Reshaping a minibinder for a YCII-related domain

The target was a YCII-related domain-containing protein, and the sequence used may represent just one domain of it. The binding site was a largely helical surface, rich in methionine and bordered by polar side chains and loops. The binder was a 63-residue miniprotein that met it with two helices and their connecting loop.

Target sequence: MTKFIVIYYMPAAVVAQMQSMTPEQMQAGMEPWMKWAEECGDGLVDMGTPLSNGQNVSASGSTPSKREVTGFSILQAEDMAAAQAMLTGHPHFGYGEGCEIEVHESMPMSM

Starting binder: SLYSGLSREELFFIAFDFAGAYYRGLREQAKENGEPKLSEEEFEELIALIGEMIRAVFAKLDN

Computed backbone of the complex, before any changes:
Amino acid sequence: MTKFIVIYYMPAAVVAQMQSMTPEQMQAGMEPWMKWAEECGDGLVDMGTPLSNGQNVSASGSTPSKREVTGFSILQAEDMAAAQAMLTGHPHFGYGEGCEIEVHESMPMSM
Amino acid sequence: SLYSGLSREELFFIAFDFAGAYYRGLREQAKENGEPKLSEEEFEELIALIGEMIRAVFAKLDN
Repeated sequence: MTKFIVIYYMPAAVVAQMQSMTPEQMQAGMEPWMKWAEECGDGLVDMGTPLSNGQNVSASGSTPSKREVTGFSILQAEDMAAAQAMLTGHPHFGYGEGCEIEVHESMPMSM
Repeated sequence: SLYSGLSREELFFIAFDFAGAYYRGLREQAKENGEPKLSEEEFEELIALIGEMIRAVFAKLDN
């Protein structure tokens, strides 16, 4: 089993729509996420958290990130194809145009 | 308080984080009982809790 870092992208326009959501709309958005988590079972190592206030940090200083990262999760699966299958039909894709998922294979180090 | 003056978006994300932590707790109990997933009742309790937390956030924003 290999770990995969899952990064959720949501355009600023979609995030801004959250300011107008009703309680019913917010619950409707969260419920499929919990169903997805249940479907993943032990394959969901960490459901993750929302992320905000991203910064690009360099030797010369920090600037606000232009990458529209809004959350993360950690999966475990046999390989990348299996990890991608777990993300098929993920509720994140339904929140608005431009909502995307990026997934990276973790490279464990032997110590 | 640490949460005083938070925006609706920030309070929503905090509610989501608490819901996730609650889900993990229920998931741990199901595993201890030898069950691969939550019972239908446990899942319904989770969804009801999420709804209550969201409405509590909205009540604070409306004041």

All structures, and all verdicts on whether binding rose, fell or held steady, came from computation rather than measurement. Each mutant was built on the running best and compared with it. Replacements were always in the binder, and the residues they are said to touch belong to the target.

The first mutant was F58Y. In the binder's second helix, Phe58 lay against the target's Met21, Thr22, Pro23 and Met26. Per the model, F58Y probably left recognition of the target intact. Tyrosine kept those contacts and hydrogen-bonded to the Met21 backbone, while binder Arg55 lost Pro23. The new bond may only have repaid the cost of taking a hydroxyl out of water. The starting design stayed.

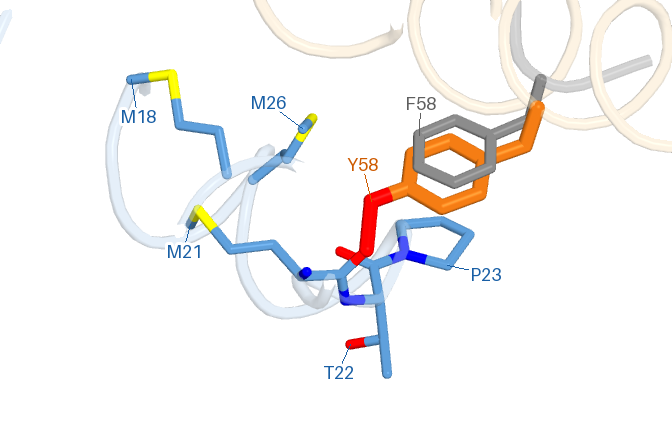
F58Y beside target Met21, Thr22, Pro23 and Met26, with the old side chain gray, the new one orange and target residues blue. The close-ups each come from a single predicted structure, whose polar contacts are dashed; a bond that most other predictions lack is treated as absent in the text.

R55K altered a residue on the same helix that rested on target Pro23. The mutant was expected to bind just as the running best did, and was not kept. Its pose was uncertain, though retaining a long, positive side chain may have sufficed.

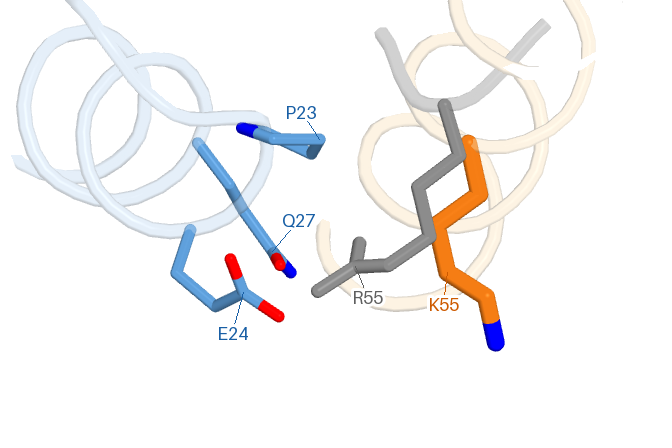
R55K near target Pro23, Glu24 and Gln27.

F12L/L46Q touched both helices. Phe12, in the first, sat among target Met18, Met26 and Met30, while Leu46, in the second, met Met34. In this model, the pair appeared to leave the binder worse at binding. No reliable pose emerged. Shrinking one side chain and making the other polar could each have weakened packing against the methionines.

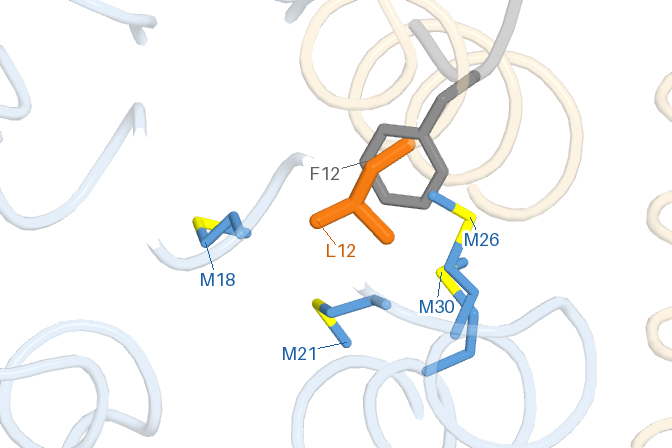
F12L with target Met18, Met21, Met26 and Met30.

Consider R8Y/F13L/L38Y. In the first helix, Arg8 hydrogen-bonded to the backbone of target Gln19, and Phe13 touched Met18 and Pro50. In the loop, Leu38 held Glu38 through packing and a backbone hydrogen bond. The trio tended to worsen predicted binding. The model could not place it with confidence, so no single replacement could be blamed.

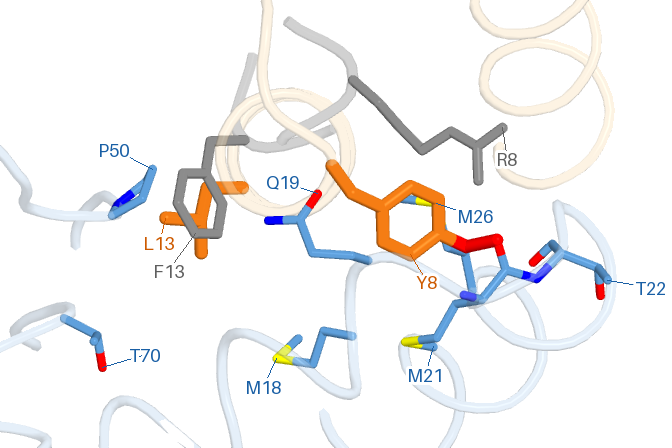
R8Y and F13L near target Met18, Gln19, Met21 and Pro50.

E9Y/F58M replaced Glu9, which touched target Val15 from the first helix, and the ring beside Pro23. Per the model, recognition probably remained as it was, and the running best stood. Tyr9 added Met18 and a backbone hydrogen bond to Gln19, while Met58 kept only Pro23 and Met26. Gains and losses may have cancelled.

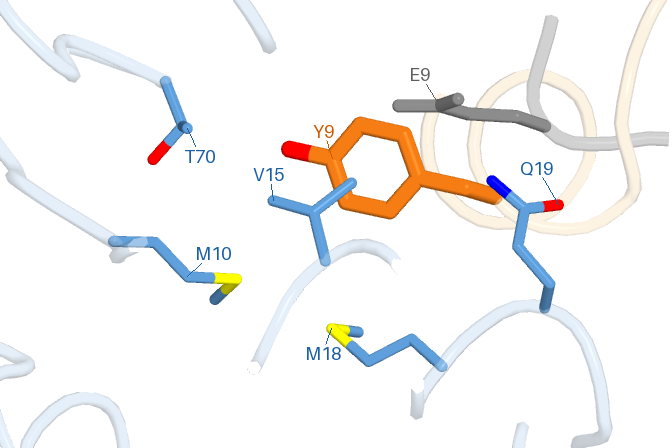
E9Y beside target Val15, Met18 and Gln19.

I47F/F58M paired the same methionine with a replacement of Ile47, which met target Glu31 and Met34 from the second helix and bonded to Gln27 through its backbone. This mutant was predicted to bind more avidly and became the running best. Phe47 kept those contacts and reached Lys35, while binder Arg55 gained a salt bridge to Glu24. A broad ring plausibly suited the hydrocarbon stems of Glu31 and Lys35, although neither replacement was tested alone.

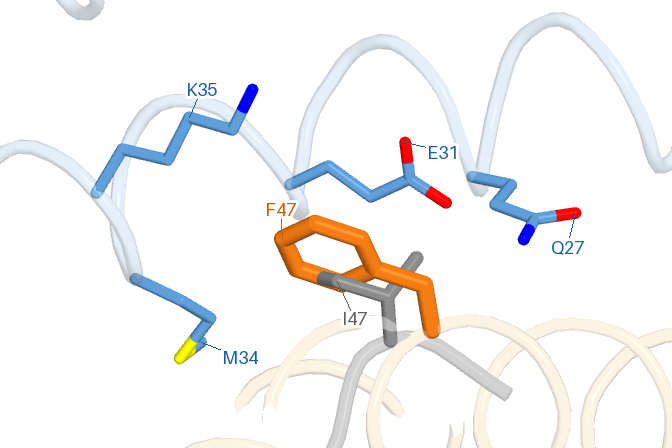
I47F with target Gln27, Glu31, Met34 and Lys35.

Y23L/R27K/F47D changed that ring and two first-helix residues. Tyr23 lay on target Met34 and Ala37 and hydrogen-bonded to Glu38, with which Arg27 formed a salt bridge. In this model, the mutant appeared far worse at binding, and its pose was unresolved. Losing two rings and a hydroxyl, or placing a negative charge near Glu31, could have contributed.

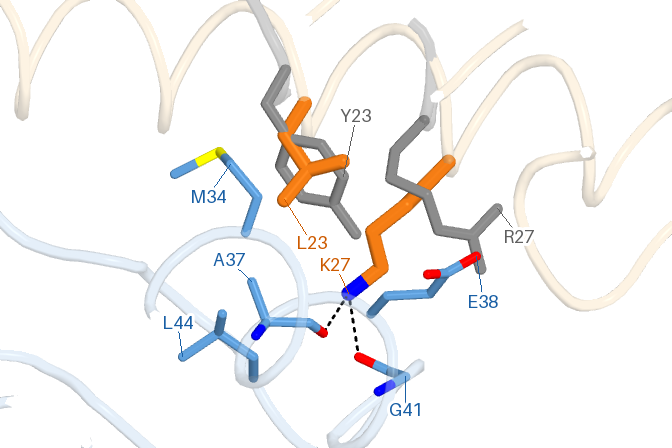
Y23L and R27K near target Met34, Ala37 and Glu38.

Now take E9L/F12Y/K37R. By this point Glu9 touched target Val15, Met18 and Gln19, Phe12 nestled among Met18, Met21, Met26, Gly29, Met30 and Tyr95, and the loop's Lys37 leaned on Glu38. Predicted binding improved greatly, and all three were carried forward. Tyr12 stayed among the methionines and hydrogen-bonded to Tyr95 and the Gly29 backbone. Leu9 lay on Met18 with a backbone bond to Gln19, while Arg37 only grazed the target. A hydroxyl finding partners within a greasy pocket was an appealing explanation, but the credit belonged to the set.

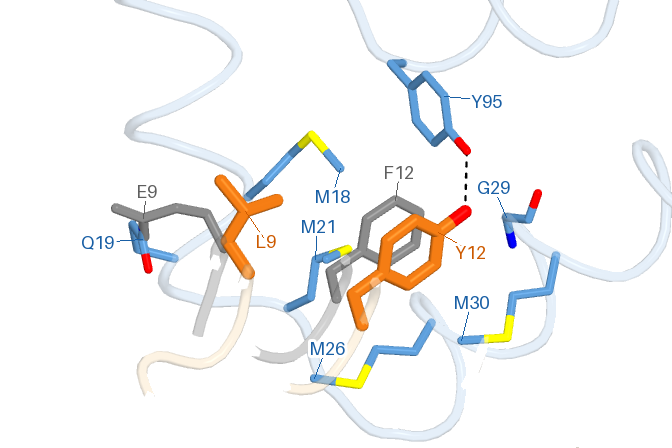
F12Y and E9L with target Met18, Gln19, Met26, Gly29, Met30 and Tyr95.

F43M/F47I removed two second-helix rings, Phe43 from target Lys35 and Glu38, and Phe47 from Glu31 and Lys35. Per the model, this probably impaired recognition severely. Met43 touched Met34 and Lys35, while Ile47 met Gln27 and Glu31 but not Lys35. The smaller side chains may have covered this stretch of helix less well.

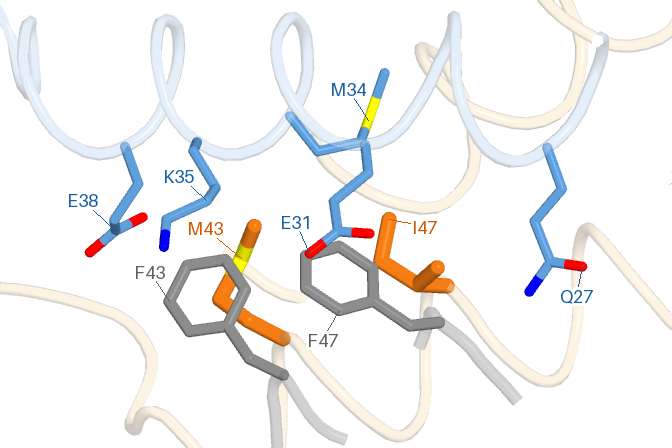
F47I and F43M against target Gln27, Glu31, Met34, Lys35 and Glu38.

Y12V replaced only the tyrosine that sat among the target's methionines and bonded to Gly29 and Tyr95. The mutant was expected to bind far less avidly than the running best. No dependable pose was found, but valine presumably was too short to fill the pocket, and its side chain could make neither hydrogen bond.

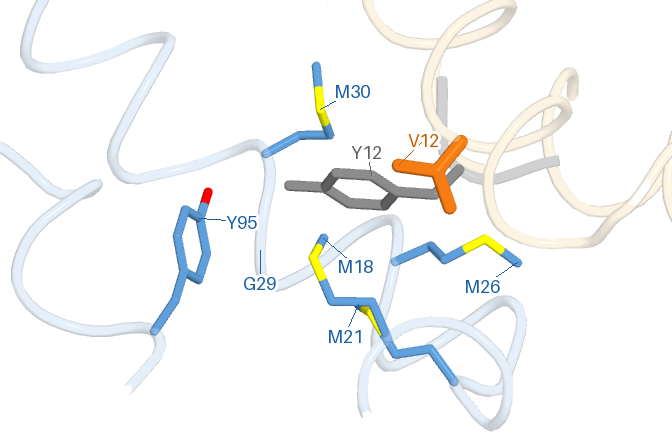
Y12V with target Met18, Met21, Met26, Gly29, Met30 and Tyr95.

R8K/Y23F made two conservative replacements. Arg8 now touched target Gln19, Ser20 and Met26 and bonded to the Met21 backbone, while Tyr23 still bonded to Glu38. In this model, the binder appeared much worse at binding, with no trustworthy pose. Both replacements reduced hydrogen-bonding capacity, so either or both may have mattered.

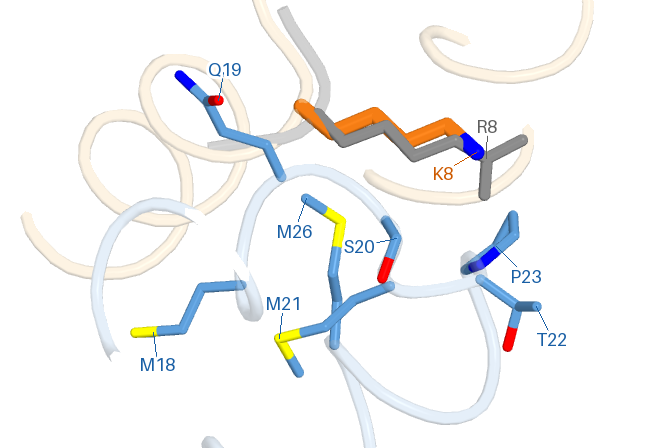
R8K near target Gln19, Ser20, Met21 and Met26.

Consider A15L, at a small first-helix residue touching target Met30. It tended to improve computed binding and joined the running best. Leu15 only brushed Met26 and Met30, so the contacts did not explain the gain. Leucine might have helped the binder's own packing.

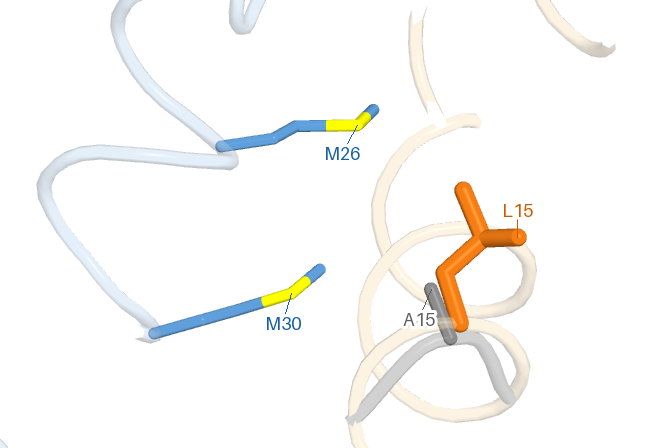
A15L near target Met26 and Met30.

G20K/L49F replaced Gly20, which skimmed target Met34 from the first helix, and Leu49, which had no lasting contact from the second. Per the model, the pair probably enhanced recognition, and both were kept. Lys20 stretched to Met47 and hydrogen-bonded to the Gly48 backbone, while Phe49 still made no regular contact. Reaching a target loop could have helped, as could a helix steadied by losing glycine, but the two replacements were never separated.

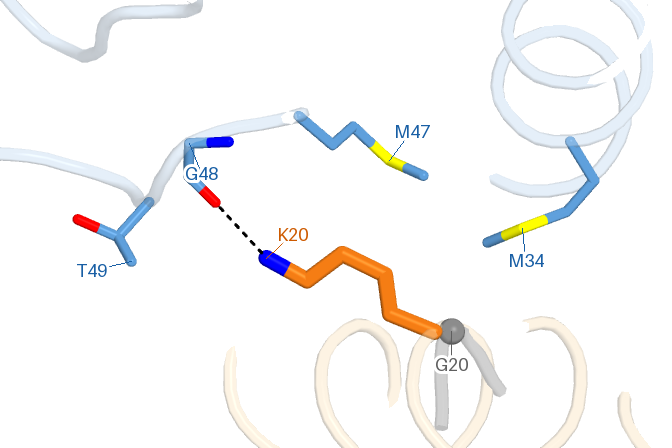
G20K with target Met34, Met47, Gly48 and Thr49.

E35R/N63Q altered a loop residue and the binder's tail, neither consistently touching the target. The mutant was expected to bind as well as the running best, which stayed. The new side chains also kept clear, probably explaining why even a charge reversal passed unnoticed.

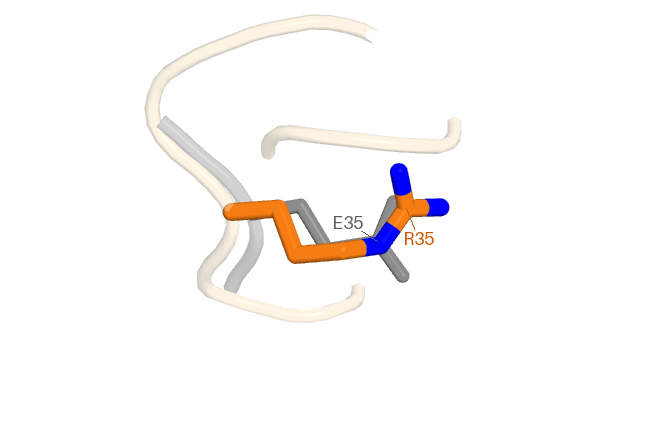
E35R, with no target residue close enough to be drawn.

F43M/L61H replaced Phe43, now on target Met34, Lys35 and Glu38, and Leu61, which lay outside the interface on the second helix. In this model, the binder appeared no better or worse at binding, and neither was kept. Met43 retained Lys35 and Glu38. This tolerance suggested that F43M/F47I had suffered mainly from losing Phe47, although the surrounding sequence had since changed.

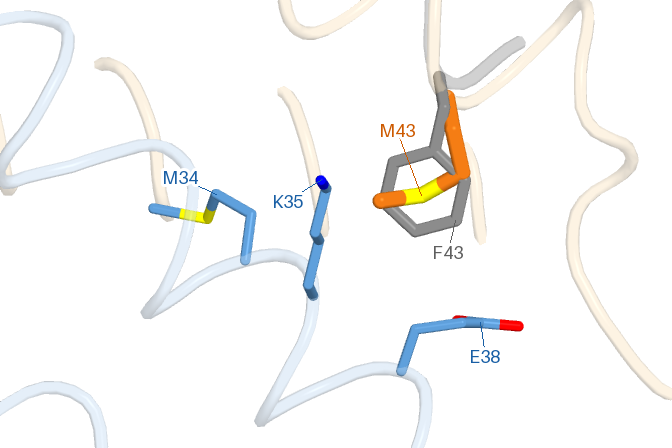
F43M beside target Met34, Lys35 and Glu38.

Then consider P36S, at a loop proline that scarcely reached target Glu38. It tended to leave predicted binding alone and was set aside. Serine was equally peripheral, and the loop apparently did not need proline's rigidity.

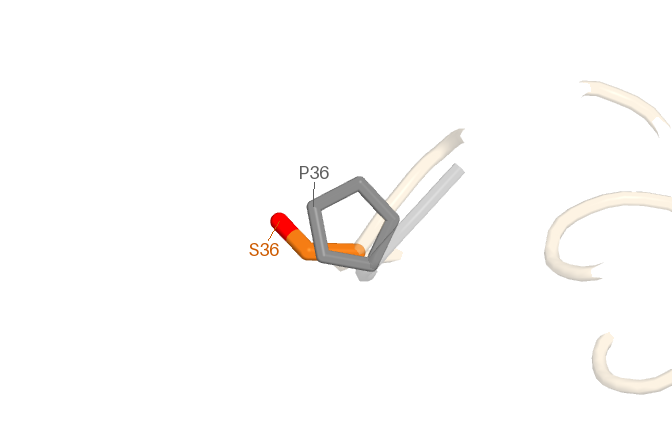
P36S, with no target residue near enough to show.

L2P/I54T changed Leu2, away from the interface, and Ile54, which met target Pro23, Met26, Gln27 and Met30 from the second helix. Per the model, recognition was probably preserved, and the running best stood. Pro2 stayed clear and Thr54 kept only Pro23 and Met26. Binder Leu15 settled onto Met30, perhaps compensating.

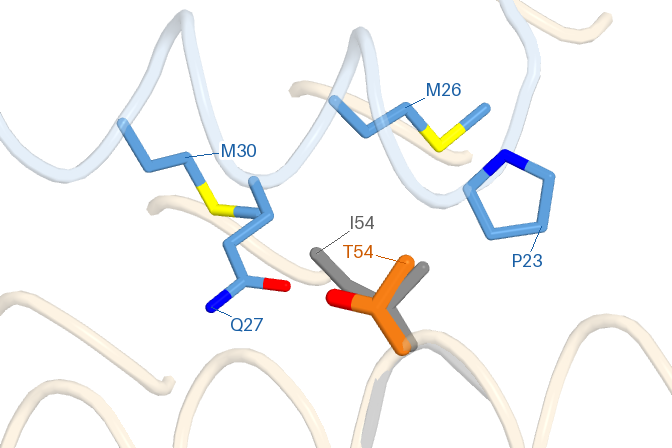
I54T with target Pro23, Met26, Gln27 and Met30.

The overall best carried E9L/F12Y/A15L/G20K/K37R/I47F/L49F/F58M. It had a confidently modelled interface and was predicted to bind far better than the starting design.

Final binder: SLYSGLSRLELYFILFDFAKAYYRGLREQAKENGEPRLSEEEFEELFAFIGEMIRAVMAKLDN

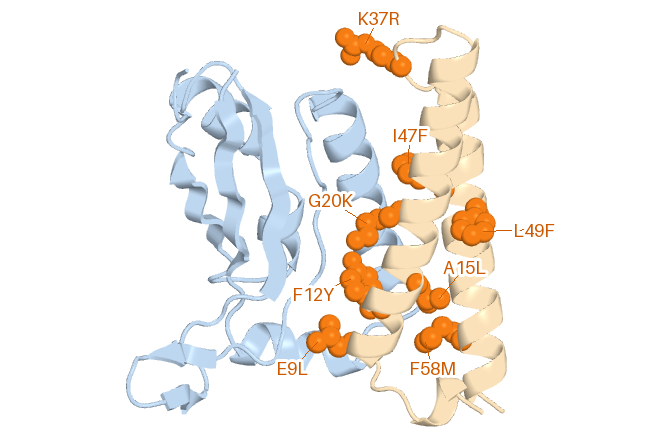
The final complex, with the target pale blue, the binder pale orange and side chains that differ from the start as orange spheres.

The predictions favored a binder that covered the target's methionines with large nonpolar side chains and made hydrogen bonds around them. The clearest preference was at binder position 12, where tyrosine filled the methionine pocket and bonded to target Gly29 and Tyr95. The best design also used Phe16 over target Met30, Trp33 and Met34, and Phe47 over Glu31 and Lys35. Leu15 helped for unclear reasons, while Leu9 and Lys20 arrived in favorable combinations.

The predictions also favored keeping binder Arg8 for the target's Met21 backbone, and Tyr23 and Arg27 for its Glu38, though these were only changed in groups. Binder positions 43, 54, 55 and 58, along with 35, 36 and the chain ends, tolerated the replacements tried. What to avoid, on this computed evidence, was a small side chain at 12, combinations giving up the ring at 47, and combinations stripping the hydrogen-bonding tips from 8 and 23.